User: My target is an Acetobacteraceae phosphomannomutase: MVEMKDVLRSQKKKEILLIGFDGLDEVGKRLAAAFEGKKQEPRHTFITLDLMWRTLTPRRQELLQVMSGRKPMSIRGLSKLIGRDVKATHGDVQVLLAAGLLEKIGDKVVFPYDGFHVDYELKAVA

My starting nanobody is: EVQVVESGGGLVQPGGSLRLSCAASGFSDTFSAAYVGWYRQAPGNQHERVAIIGPDGSTSYPDSVKGRFTISRDNAKNTGYLQMNSLKSEDTAVYYCATVLLSRHPPYGPYWGQGTQVTVSS

This is the structural model for those sequences.
Amino acid sequence: MVEMKDVLRSQKKKEILLIGFDGLDEVGKRLAAAFEGKKQEPRHTFITLDLMWRTLTPRRQELLQVMSGRKPMSIRGLSKLIGRDVKATHGDVQVLLAAGLLEKIGDKVVFPYDGFHVDYELKAVA
Amino acid sequence: EVQVVESGGGLVQPGGSLRLSCAASGFSDTFSAAYVGWYRQAPGNQHERVAIIGPDGSTSYPDSVKGRFTISRDNAKNTGYLQMNSLKSEDTAVYYCATVLLSRHPPYGPYWGQGTQVTVSS
């Protein structure tokens, strides 16, 4: 039987996931805001900029875009939808799962957002 | 379930030193990817960040403690540390360690414990 929490999770289409890399001072501000009980927008912060770019290749970004706003699907179904080799699709899905950008629900995978926004700021080195 | 326990606080004279510890349990092998921050709160004040260390080992401090406080971590022990030197009366506060894994959504944390009291008094 489908529980209400599972239905609500699959209905989270209206949110955009913020993806980026933040400097330590920005992370520190987010932690301080959490101490004060302030609500935070959904955000995925990579450890390093290099890791972000190695994970979010153009091909994997297209995969996330195609999965955005859709119900959980199998890797074979996703492969058919994007017209790409199943083994290559499986590899990309595994990278995105390991990065915490995809969720696994049973034998299927989902990106439970209506899209994503990649944003970061690089300031001059002092 | 992640838990954080701060320890190492106490009463110390001005100019003295203390080393605080931040023991995190329940992170398993993911603590090395976490951010660790030390915050303090004196009565009537909001939390003030005094140190933060990233997974890549980079650190940042506000001017009020720069040169006196040093944050470090031992990933094998899932523990963060704050070495506090040249303590002043204005450093008197409850010190909290916050830990968070931000390379996930939803993130793990932030988590912090009950804090450890540091009192600098003659």

Where does it sit?

Model: Numbering each chain sequentially, without an antibody scheme, binder Y35 and I52 cover target L24 and V27. Framework residues Y39, H47, Y96 and W112 cover target L31, A32 and F35, while binder R49 pairs with target D25. CDR3 reaches target T45 and Y113. All structures and outcomes here are predictions, with no measured affinities behind them.

User: Would you keep the S58->Y variant or drop it?

Model: S58, in CDR2, only grazes target L24. Drop it; predicted binding suffers. No reliable pose emerges, perhaps because the ring needs more room than serine.

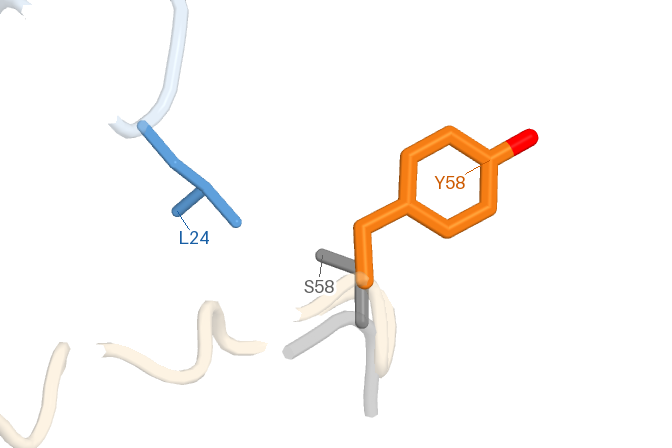
S58->Y beside target L24, with the old side chain gray, the new one orange and target residues blue. These views use one predicted model apiece and draw its polar contacts as dashes; the text follows the consensus of the predictions, so the two can differ.

User: Would ordering Y35->F/L102->F give me a better binder than I have now?

Model: Y35, in CDR1, touches target L24 and V27; L102, in CDR3, touches target V27 and pairs backbones with T45. No, an equivalent binder is predicted. Both phenylalanines preserve the packing, which may explain the tolerance, although the backbone hydrogen bond disappears.

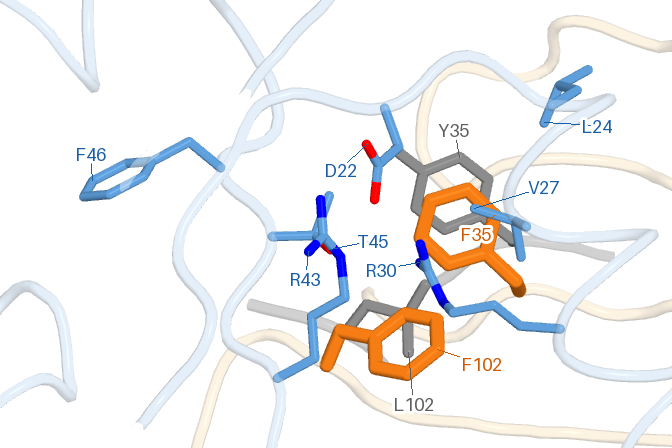
Y35->F/L102->F near target L24, V27 and T45.

User: Is H105->K worse at binding than the baseline?

Model: H105, in CDR3, lies against target L17, P42 and Y113, hydrogen-bonding to the last. Yes, it is predicted to be worse. Its placement is uncertain; a flexible, charged lysine may suit that largely nonpolar patch poorly.

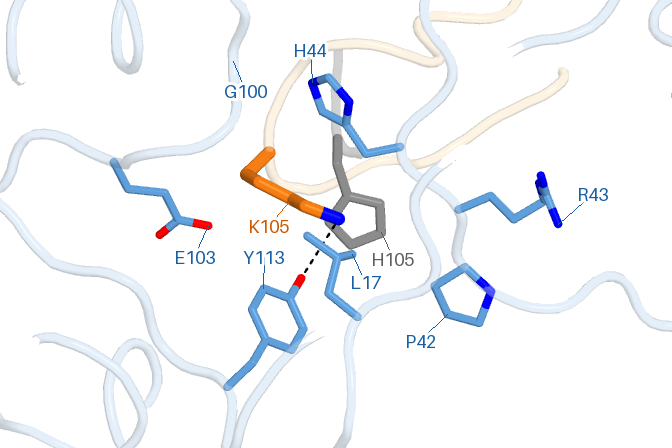
H105->K near target L17, P42 and Y113.

User: Would you keep or drop G54->I/S58->R?

Model: Both CDR2 residues just brush target L24. Drop it; predicted binding suffers badly. There is no dependable pose. Added bulk may crowd this edge, but neither mutation can be blamed alone.

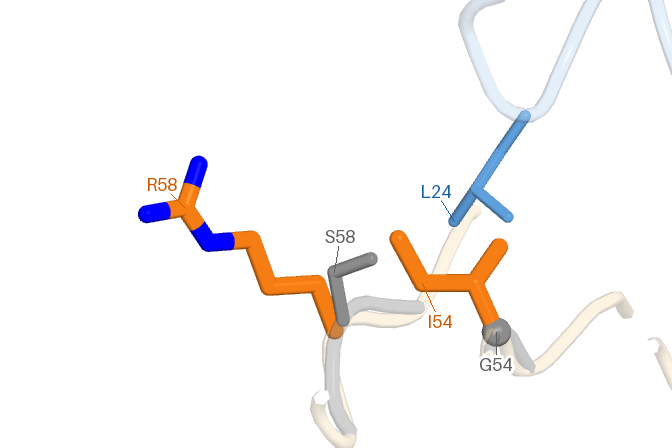
G54->I/S58->R overlaid on the earlier pose, beside target L24.

User: Would ordering S60->V give me a better binder?

Model: S60, in CDR2, touches target L24 and hydrogen-bonds to D25. No, expect an equivalent binder. Valine keeps the packing without the hydrogen bond, suggesting that bond is dispensable.

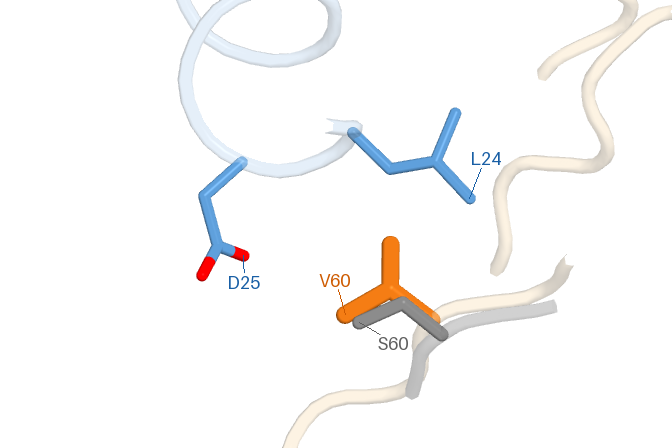
S60->V beside target L24 and D25.

User: Does H105->V/Y108->F bind worse than the baseline?

Model: H105 contacts target L17, P42 and Y113, while Y108, also in CDR3, has no lasting contact. No, it is predicted to bind better, and becomes the baseline. V105 nestles against target L17, H44, L101 and Y113 and forms a backbone hydrogen bond with G100. F108 stays free. A snug hydrophobic fit for valine is plausible, though this step doesn't separate the mutations.

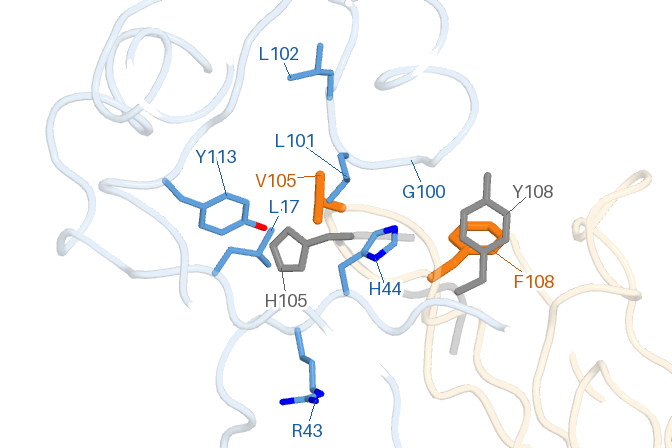
H105->V/Y108->F with target L17, H44, G100, L101 and Y113.

User: Should I keep or drop S32->R?

Model: S32, in CDR1, has no stable target partner. Either way; predicted binding doesn't shift. Arginine finds no partner either, which probably explains it. The baseline keeps serine.

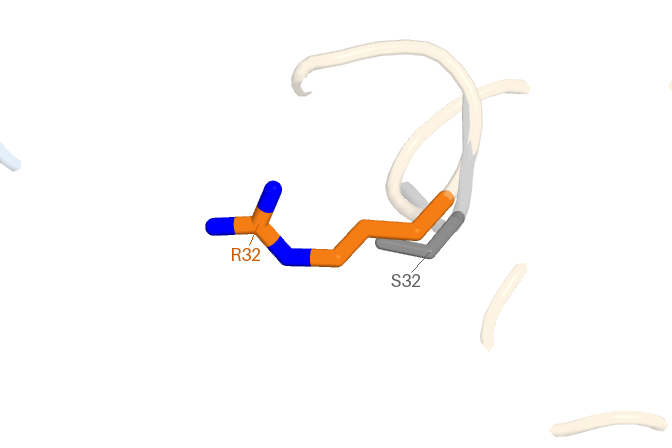
S32->R, with no target residue close enough to draw.

User: Would V105->R/P107->V be a better binder to order?

Model: V105 occupies the patch around target L17 and L101, and P107, in CDR3, skims target R43. No, a far worse binder is predicted. R105 forms a salt bridge with target E103 and touches P112 and Y113, while V107 has no persistent contact. The new charge pair may not repay the lost packing and backbone bond in this pose, and removing proline may also cost something.

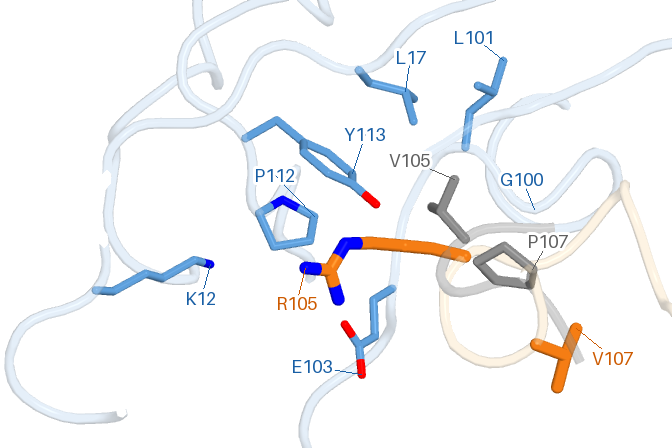
V105->R/P107->V with target L17, E103, P112 and Y113.

User: Is P107->V alone worse than the baseline?

Model: P107 makes only that glancing contact with target R43. Yes, modelled binding is worse. V107 holds on to nothing, and binder V105 loses target H44, so proline may help shape the loop in this baseline.

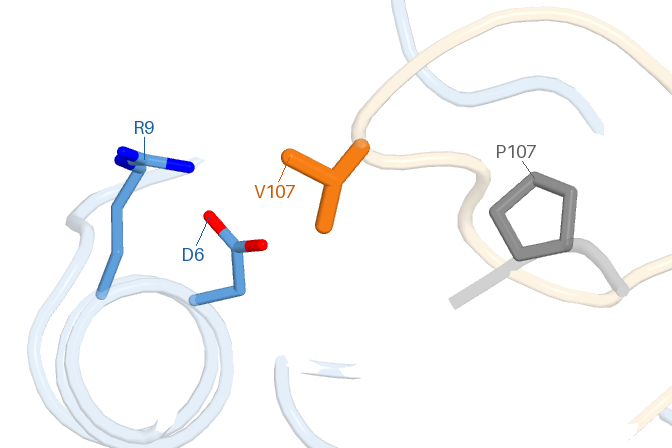
P107->V with target D6 and R9, the old binder overlaid on the new pose.

User: Would you keep S28->G/V36->I/S60->F/V105->H?

Model: S28 and V36, in CDR1, lack regular contacts; S60 meets target L24 and D25, and V105 the patch around target L17. Drop it; computed binding suffers greatly. With four mutations and no credible pose, the cause is unresolved.

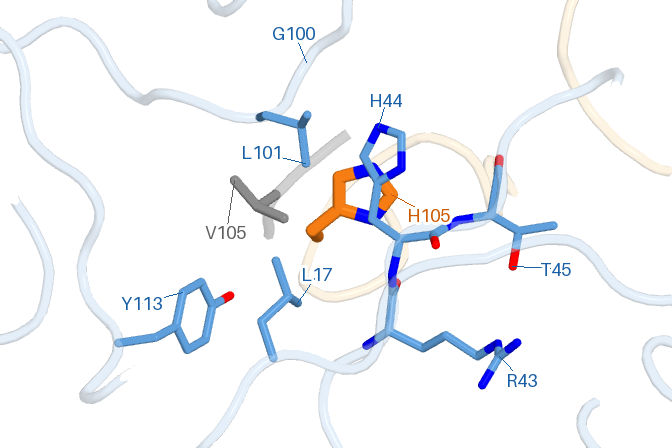
V105->H overlaid on the earlier pose, near target L17, H44 and Y113.

User: Would ordering S32->R/V100->D/V105->R/P107->V get me a better binder?

Model: S32 is free, V100 in CDR3 touches target L31, V105 sits by target L17, and P107 skims target R43. Yes, a better binder is predicted, and all four carry forward. The pose shifts. R32 brushes target L97 and A98, D100 still touches target L31, R105 moves to target E15, and V107 is free. Binder Y35 gains packing and a hydrogen bond at target T45, while binder H47 loses its bonds to target E36.

Adding S32->R/V100->D thus rescues a previously damaging pair, possibly by favoring the shifted pose. Aspartate's own share isn't isolated.

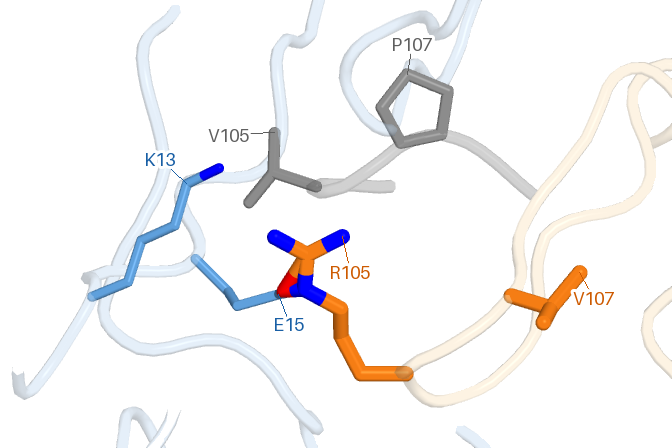
V105->R/P107->V with target K13 and E15, the old binder overlaid on the new pose.

User: Is G54->Y/D56->G/R104->L/F108->Y worse than this baseline?

Model: In CDR2, G54 grazes target L24 and D56 touches target I47. In CDR3, R104 forms a salt bridge with target E103 and touches I105 and P112, while F108 meets target P42. Yes, far worse in the prediction, with no trustworthy pose. Crowding at binder position 54 or losing the salt bridge could contribute.

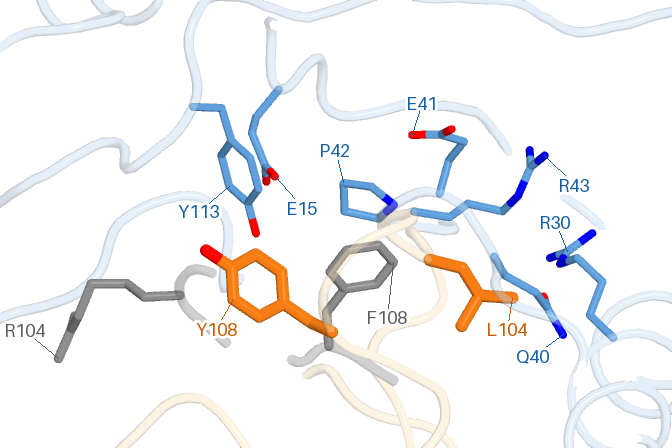
R104->L/F108->Y overlaid on the earlier pose, with target E15, P42 and Y113.

User: Keep or drop Y35->P/S103->K?

Model: Y35 now spans target L24, V27, T45 and I47, hydrogen-bonding to the backbones of the last two. S103, in CDR3, lightly touches target E103 and Y113. Drop it; expected binding suffers. P35 reaches only target V27, and K103 remains peripheral. Losing the ring's coverage is a likely cause, despite a new salt bridge from binder D100 to target R30.

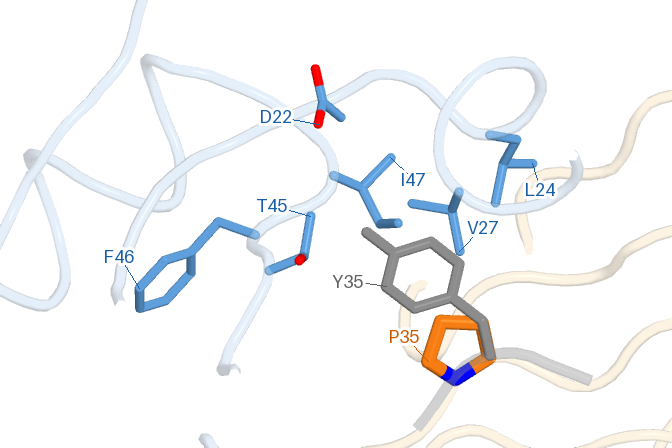
Y35->P near target L24, V27, T45 and I47.

User: Would ordering Y35->F alone give me a better binder?

Model: Y35 has those same four partners and two hydrogen bonds. Yes, a better binder is predicted, and it becomes the baseline. Phenylalanine keeps all four partners without the bonds, so the hydroxyl may not have repaid the cost of shedding water. Its earlier neutral result came alongside L102->F and before the pose shifted.

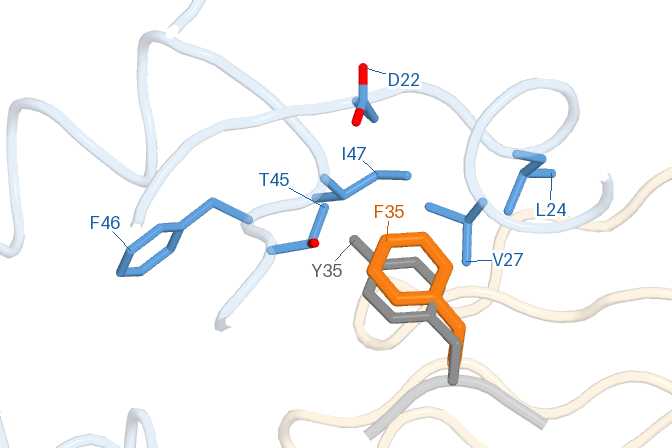
Y35->F near target L24, V27, T45 and I47.

User: Is A33->V/T59->Y/R104->G/F108->L worse at binding?

Model: A33, in CDR1, touches target A99; T59, in CDR2, grazes target L24; R104 pairs with target E103; and F108 now has no settled contact. No, they're predicted to be comparable, so the baseline stands. V33 and Y59 keep the same partners, L108 brushes target K39, and the G104 backbone hydrogen-bonds to target Y113. Binder R32 also gains a bond to the backbone of target A98. These gains may offset the lost salt bridge.

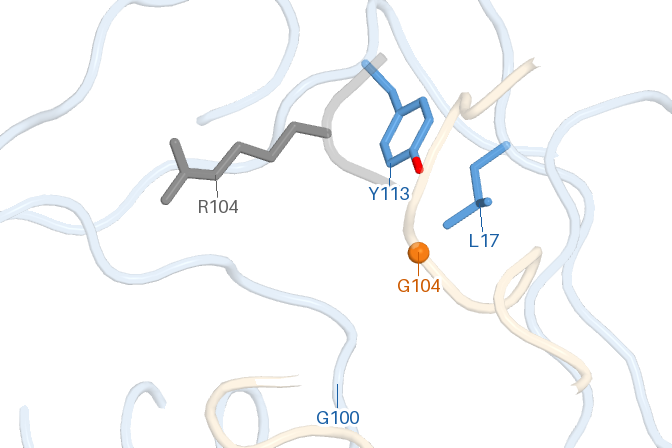
R104->G with target L17, G100 and Y113, the old binder overlaid on the new pose.

User: Would you keep or drop F35->H in the binder?

Model: Binder F35 covers target L24, V27, T45 and I47. Either way; modelled binding holds steady, and phenylalanine stays. Histidine retains only target V27 and T45, but new CDR3 contacts with target E15, L17 and P42 may compensate.

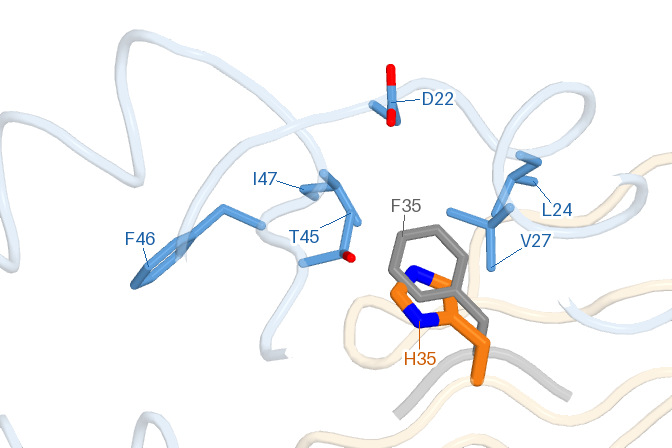
F35->H near target L24, V27, T45 and I47.

User: Would ordering F35->N/D56->F improve on what I have?

Model: Binder F35 covers that same patch, and D56 also leans on target I47. No, expect a far worse binder. No convincing pose forms. Small, polar asparagine may cover the patch poorly, or the new phenylalanine may crowd it.

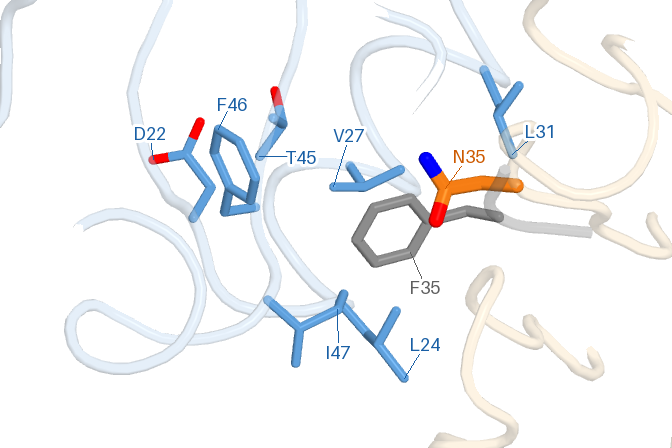
F35->N near target L24, V27, T45 and I47.

User: Which design comes out best overall?

Model: The one carrying S32->R/Y35->F/V100->D/H105->R/P107->V/Y108->F: EVQVVESGGGLVQPGGSLRLSCAASGFSDTFRAAFVGWYRQAPGNQHERVAIIGPDGSTSYPDSVKGRFTISRDNAKNTGYLQMNSLKSEDTAVYYCATDLLSRRPVFGPYWGQGTQVTVSS

It is predicted to bind far better than the start, with moderate confidence in the modelled interface.

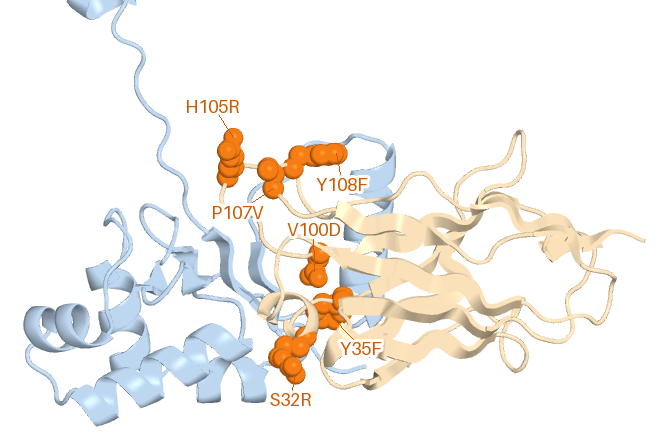
The whole final complex, with the target pale blue, the binder pale orange and side chains that differ from the start as orange spheres.

User: What does this target want from a binder?

Model: The predictions favor a ring at binder position 35, over target L24, V27, T45 and I47. Phenylalanine beats tyrosine in the shifted pose, and histidine is comparable to phenylalanine. Binder I52, P55 and D56 surround that patch. The framework aromatics Y39, H47, Y96 and W112 cover the target helix from L31 to F35, and binder R49 supplies a positive charge for target D25, though no step tests these framework residues.

CDR3 preferences depend on context. The original pose favors valine at 105, introduced together with F108, and proline at 107, whereas R105 and V107 succeed only alongside R32 and D100. Binder R104 pairs with target E103, but can be replaced in at least one combination.

The predictions argue against tyrosine at binder position 58 and, in the original pose, lysine at 105. Bulk at 54 and loss of the aromatic ring at 35 also look unfavorable, though that evidence comes only from combined mutations.